Student: The target is the phosphocarrier protein HPr from Clostridia: MIYKELVITNDDGLKAKAAASFVQVANQFDSQILIEFSNKKINAKSIMGLLSLGVKKGESIYVFANGSDEKDSVEALAELVENGFGE

The starting antibody Fv is: VH: EVQLLESGGGLVQPGGSLRLSCAASGFTFSDYDMAWVRQAPGKGLEWVSRITSELSFTHYADSVKGRFTISRDNSKNTLYLQMNSLRAEDTAVYYCAGSHLDEDWDSGGGTTKLKQHWGQGTLVTVSS VL: DIQMTQSPSSLSASVGDRVTITCRASQSIYRVLAWYQQKPGKAPKLLIYKASTLHTGVPSRFSGSGSGTEFSLTISGLQPDDFATYYCQQLLNEPYTFGQGTKVEIK

Where does it sit?

Tutor: Mainly against the target's helices. The heavy chain (HC) meets Ala16, Lys17, Ala20, Asn27 and Ile47, and the light chain (LC) meets Gln24, Val25, Gln28 to Asp30, and a stretch from Asp72 to Glu79. Antibody residues carry HC or LC and are numbered sequentially along each chain; unprefixed residues are the target's. All structures and binding outcomes here are computed, with no experiment behind them.

Student: What would you expect HC T52R + LC V32I to do to binding?

Tutor: Probably weaken it greatly. In the parent sequence, HC Thr52 has no steady contact and LC Val32 packs against Gln28 and Phe29. The mutant cannot be placed reliably, so either larger side chain could be responsible.

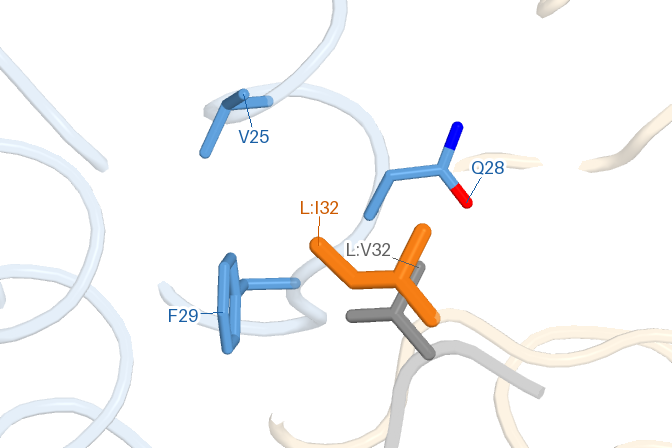
LC V32I beside Val25, Gln28 and Phe29, with the old side chain gray, the new one orange and the target blue. Dashes in these pictures mark polar contacts in a single prediction; the description keeps to bonds found in a majority of the models.

Student: Rank HC F57E + LC Y96L against the parent sequence.

Tutor: The parent appears far stronger. HC Phe57 covers Ala16 and Ala20, while LC Tyr96 packs against and hydrogen-bonds to Gln24. With both rings gone, no dependable pose emerges.

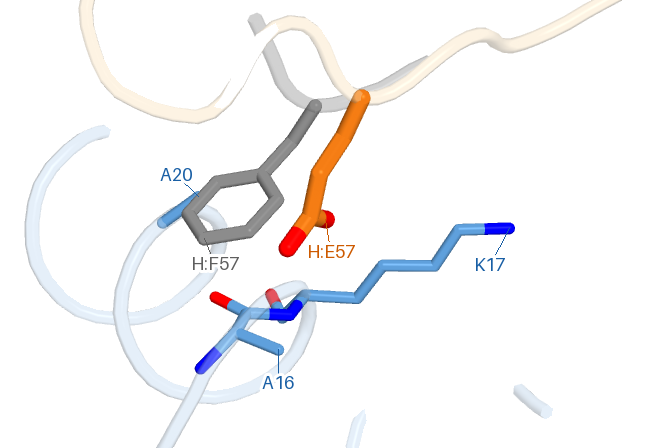
HC F57E with Ala16, Lys17 and Ala20.

Student: What's the binding outcome of HC R50F + LC L92Y?

Tutor: A large predicted reduction. HC Arg50 only grazes Gln24, and LC Leu92 rests on Val25. The mutant's placement is too uncertain to assign contacts.

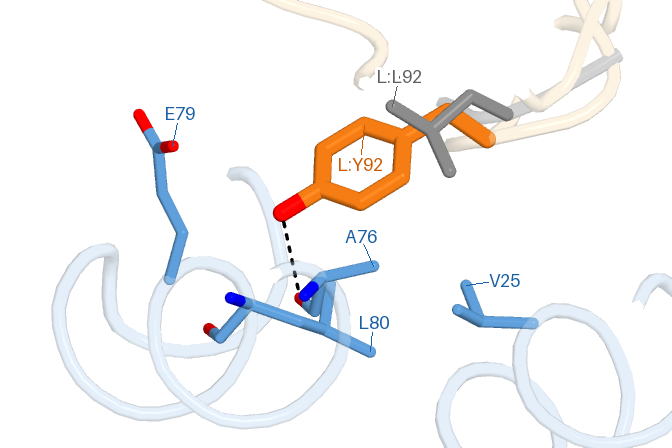
LC L92Y among Val25, Ala76, Glu79 and Leu80.

Student: What would HC R50F do alone?

Tutor: Probably weaken binding severely, again without a trustworthy pose. The faint contact of HC Arg50 with Gln24 doesn't explain this; perhaps the arginine supports neighbouring loops.

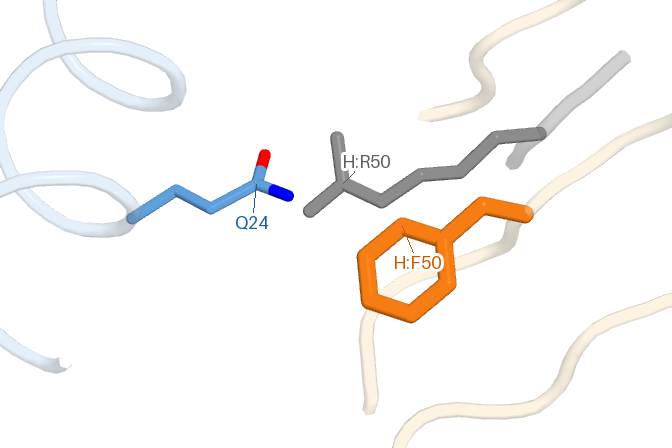
HC R50F near Gln24.

Student: Which binds more strongly, LC Y30F or the parent?

Tutor: Neither; they look equivalent in the prediction, so the parent stays. The ring still lies against Phe29, Asp72, Glu75 and Ala76. The hydrogen bond to Glu79 goes, as does one from the HC Thr58 backbone to Lys17, suggesting the hydroxyl adds little.

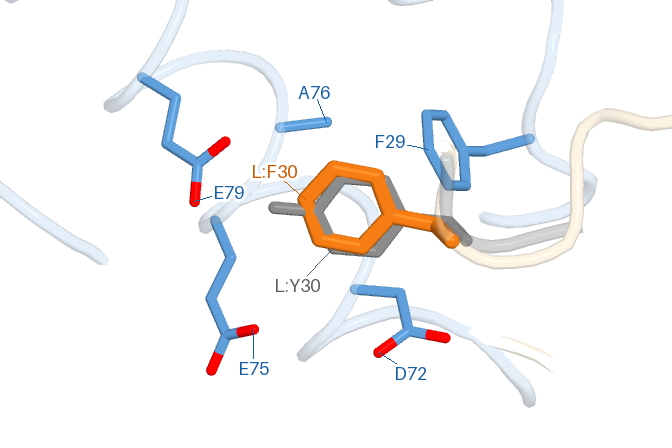
LC Y30F with Phe29, Asp72, Glu75, Ala76 and Glu79.

Student: What comes of HC T112F + LC K50S + LC L92F?

Tutor: A steep drop in predicted binding, with no credible pose. Serine cannot keep the salt bridge from LC Lys50 to Asp30. But rings also replace HC Thr112, which brushes Asn27 and Asp30, and LC Leu92 on Val25, so the cause is unresolved.

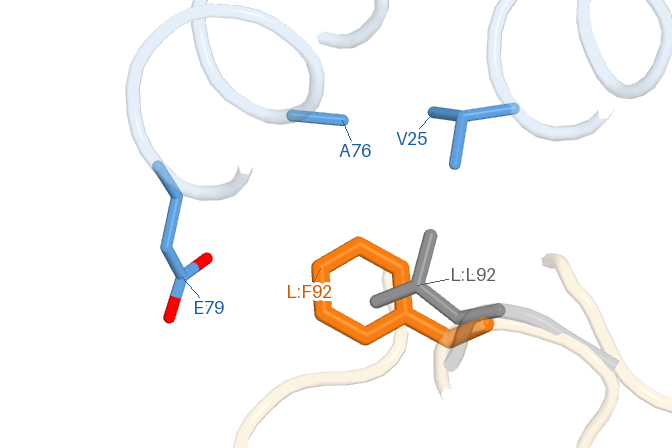
LC L92F laid onto the parent's pose, near Val25, Ala76 and Glu79.

Student: What would you expect from LC Y96F?

Tutor: Probably stronger binding, and it becomes the parent sequence. The ring keeps packing against Gln24 but gives up its hydrogen bond. That bond may not have repaid the cost of stripping water from the hydroxyl.

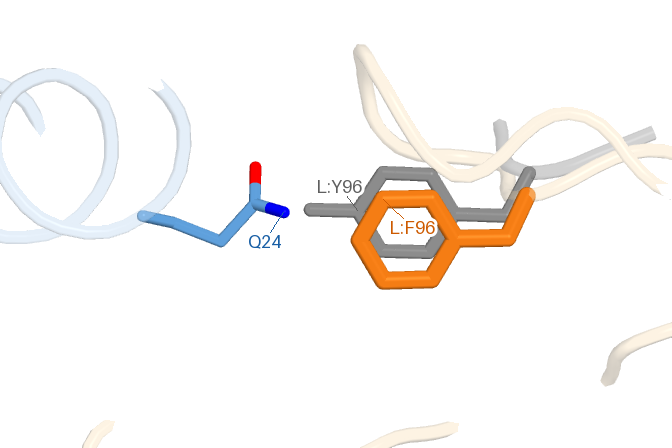
LC Y96F beside Gln24.

Student: How does HC G110E + LC K50R + LC L92F rank?

Tutor: The parent is predicted to bind far more strongly. There, HC Gly110 has no steady contact, LC Lys50 pairs with Asp30, and LC Leu92 touches Phe29. Arginine preserves the positive charge, but the mutant has no reliable pose to show what fails.

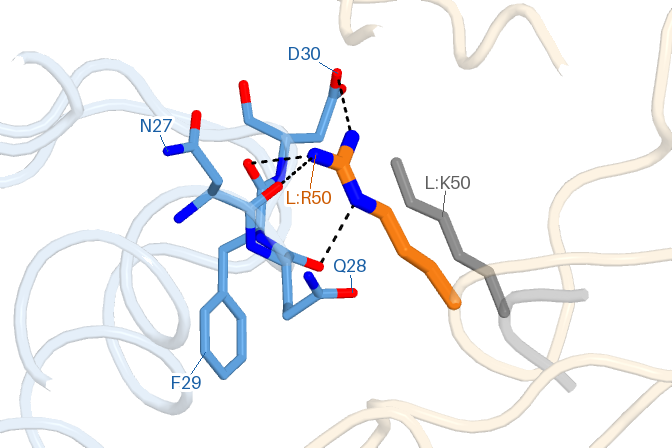
LC K50R with Asn27, Gln28, Phe29 and Asp30.

Student: What's the outcome of HC E54V + HC L101N?

Tutor: A predicted improvement, and both carry forward. HC Val54 reaches Met48 as well as Ile47, a greasy patch that plausibly suits valine better than charged glutamate. HC Asn101 only skims Asn27, where leucine packed. Meanwhile, the backbones of HC Gly110 and HC Thr111 gain hydrogen bonds to Lys45 and Asp30. Neither mutation can take sole credit.

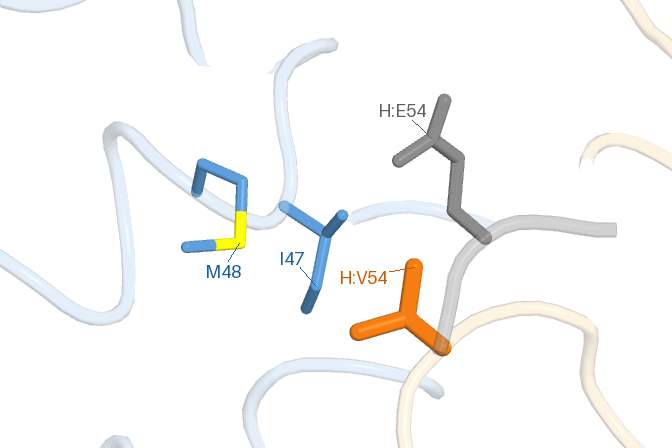
HC E54V against Ile47 and Met48.

Student: What would HC F57V + HC T111S do?

Tutor: Probably strengthen binding, giving a new parent. HC Val57 lets go of Ala16 but keeps Lys17 and Ala20, so a ring seems unnecessary there. HC Ser111 retains the backbone bond to Asp30 and adds packing and a side-chain hydrogen bond with it. HC Leu55 also settles against Leu51.

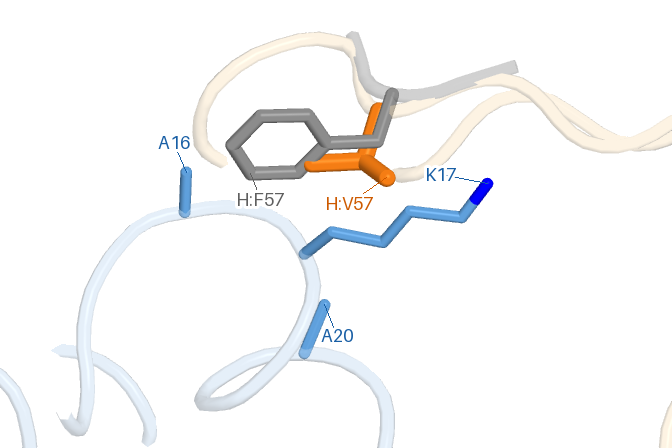
HC F57V with Ala16, Lys17 and Ala20.

Student: Rank HC V54N + LC F96G against that parent.

Tutor: The parent appears much stronger. HC Asn54 still touches Ile47, though it puts a polar amide on a hydrophobic surface. LC Gly96 loses the packing on Gln24 and may leave a cavity. Either could contribute.

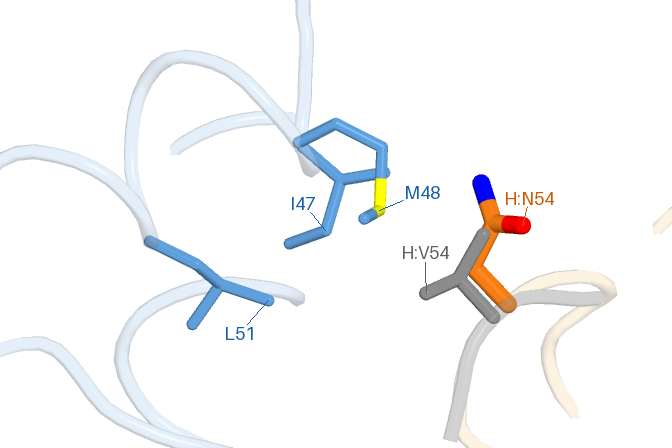
HC V54N near Ile47, Met48 and Leu51.

Student: What results from HC L55I + HC G110P + HC T112V?

Tutor: An improvement in modelled binding, and all three are kept. HC Ile55 touches Ile47 as well as Leu51. HC Pro110 trades the backbone bond to Lys45 for packing on Ser31, and may stiffen the loop. HC Val112 bonds to Asp30 through its backbone, whereas threonine bonded to the backbone of Asn27. HC Ser111 loses its bonds to Asp30, while HC Glu103 engages Asn43 and Lys45. The gain belongs to the combination.

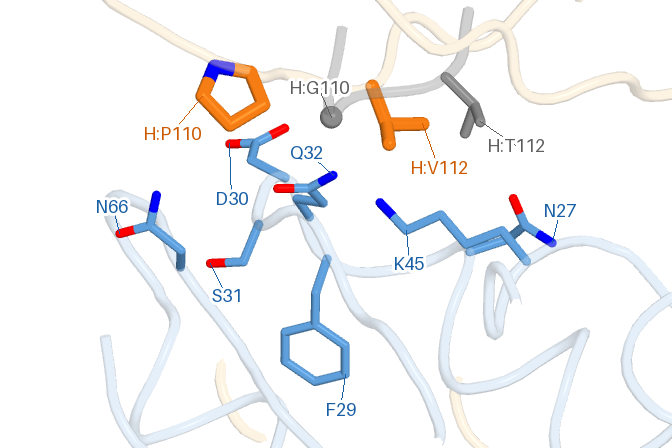
HC G110P + HC T112V around Asn27, Phe29 to Gln32, Lys45 and Asn66.

Student: What do you expect LC L91Y to do, if anything?

Tutor: Probably nothing, so the parent stands. Its backbone bond to Gln24 persists, and the ring adds packing on Gln28. HC Arg50 gains a hydrogen bond to Gln24 as HC Glu103 loses its bond to Asn43, so the changes may offset each other.

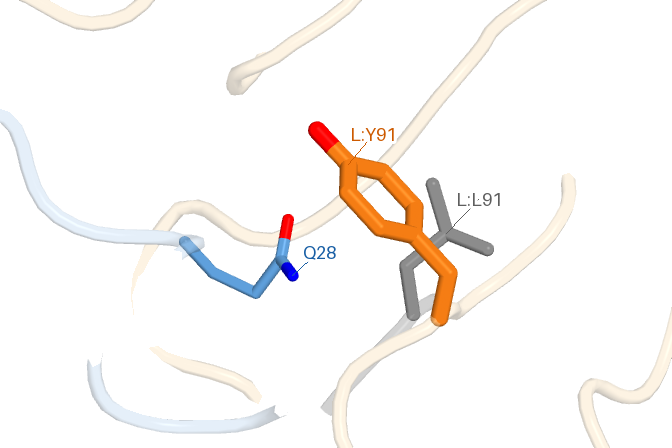
LC L91Y beside Gln28.

Student: Which is stronger, HC N101F + HC P110G + HC S111T or the parent?

Tutor: The parent, by prediction. HC Phe101 reaches Gln28 as well as Asn27, and the two reversions restore backbone bonds to Lys45 and Asp30. However, HC Pro110 no longer sits on Ser31, HC Trp105 leaves Gln32, and HC Val112 loses its Asp30 bond. The loop may fit less well overall.

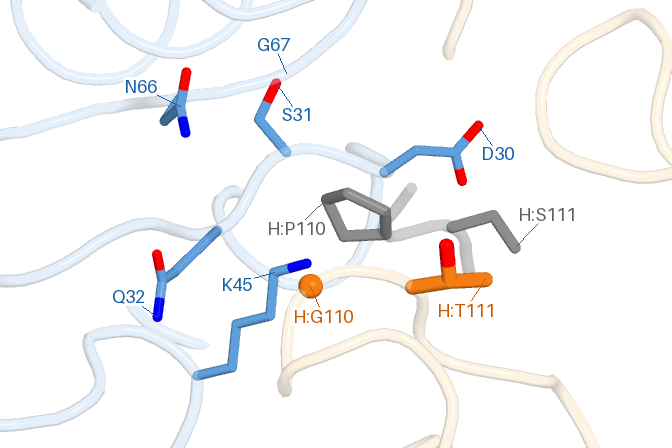
HC P110G + HC S111T with Asp30 to Gln32, Lys45, Asn66 and Gly67.

Student: What's the outcome of LC Y30N + LC L92F?

Tutor: A predicted reduction. LC Asn30 keeps only Ala76 from the broad surface tyrosine covered. LC Phe92, where leucine made glancing contacts, packs against Ala76, Glu79 and Leu80 and bonds to Gln24 through its backbone. That apparently fails to make up for the lost ring.

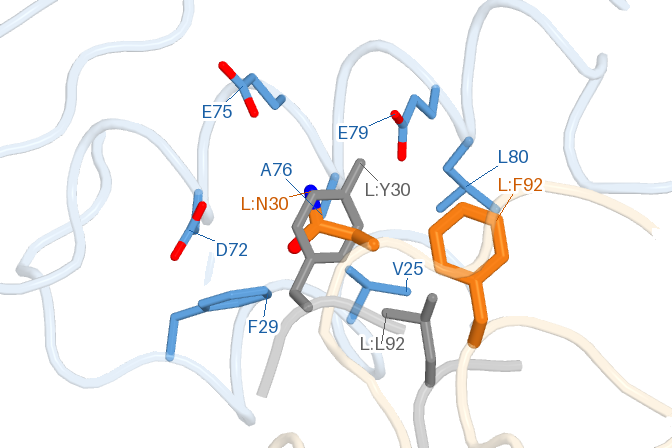
LC Y30N + LC L92F among Val25, Phe29, Asp72, Glu75, Ala76, Glu79 and Leu80.

Student: What would LC L92F + LC F96L do?

Tutor: Probably weaken binding sharply. LC Phe92 picks up Ala76, but LC Leu96 has no lasting contact where phenylalanine met Gln24. Hydrophobicity alone may be insufficient at LC position 96, though both mutations remain suspects.

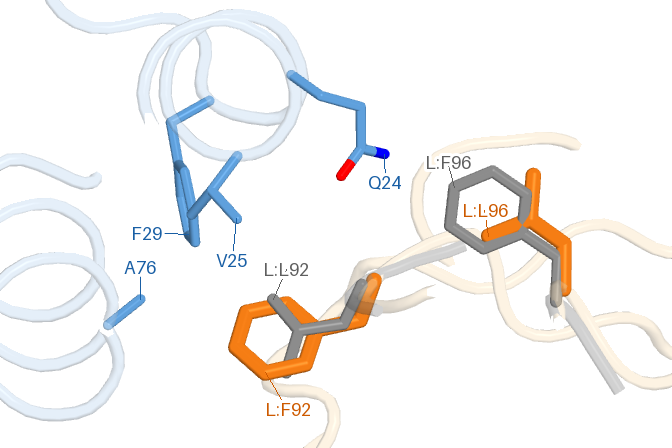
LC L92F + LC F96L with Gln24, Val25, Phe29 and Ala76.

Student: Rank LC N93Y + LC F96V against the parent.

Tutor: The parent appears stronger. LC Tyr93 packs against Val25, Glu79 and Leu80 and hydrogen-bonds to the backbone of Ala76, where asparagine barely reached the target. LC Val96 loses Gln24, however, which may outweigh those gains.

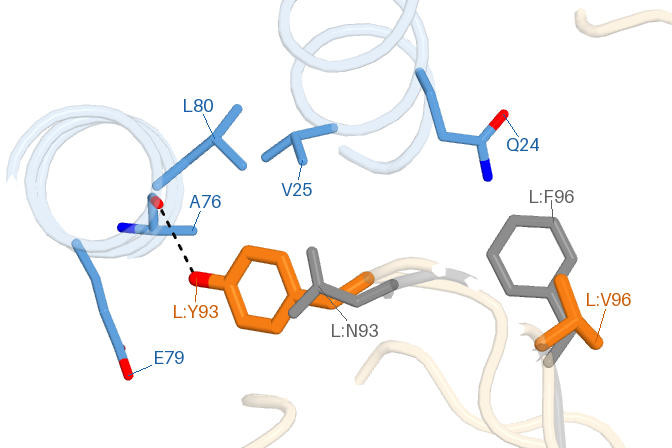
LC N93Y + LC F96V near Gln24, Val25, Ala76, Glu79 and Leu80.

Student: Which design is best overall?

Tutor: The one carrying HC E54V + L55I + F57V + L101N + G110P + T111S + T112V and LC Y96F. Its interface is confidently modelled, and it is predicted to bind far better than the start: VH: EVQLLESGGGLVQPGGSLRLSCAASGFTFSDYDMAWVRQAPGKGLEWVSRITSVISVTHYADSVKGRFTISRDNSKNTLYLQMNSLRAEDTAVYYCAGSHNDEDWDSGGPSVKLKQHWGQGTLVTVSS VL: DIQMTQSPSSLSASVGDRVTITCRASQSIYRVLAWYQQKPGKAPKLLIYKASTLHTGVPSRFSGSGSGTEFSLTISGLQPDDFATYYCQQLLNEPFTFGQGTKVEIK

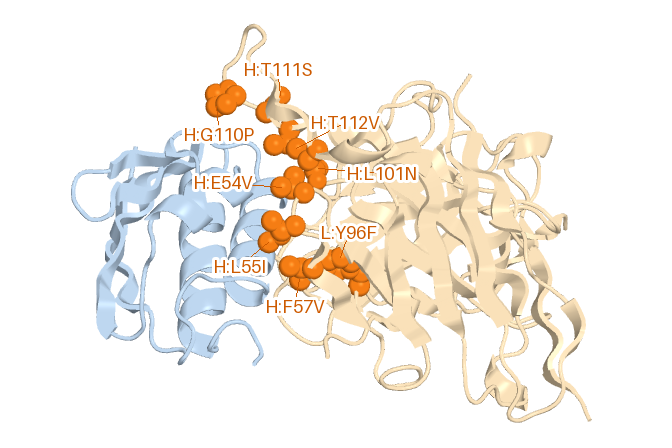
The final complex, with the target pale blue, the binder pale orange and side chains that differ from the start as orange spheres.

Student: What does this target want from a binder?

Tutor: The predictions favor aromatic rings at two LC positions: phenylalanine at 96 against Gln24, and tyrosine or phenylalanine at 30 across Phe29 and the helix bearing Ala76. The best design also keeps LC Val32 on Gln28 and Phe29, and LC Lys50 paired with Asp30.

On the HC, they favor compact hydrophobic side chains at 54 and 55 for Ile47, Met48 and Leu51, and at 57 for Ala16, Lys17 and Ala20. Proline, serine and valine at 110 to 112 suit the loop around Asp30 and Ser31, alongside asparagine at 101. These preferences all come from combined mutations.

They argue against replacing HC Arg50 with phenylalanine, despite its slight contact. Every mutant with a non-aromatic residue at LC 96 or a ring at LC 92 also fares worse, though none isolates those changes. Extra contacts alone do not ensure stronger predicted binding.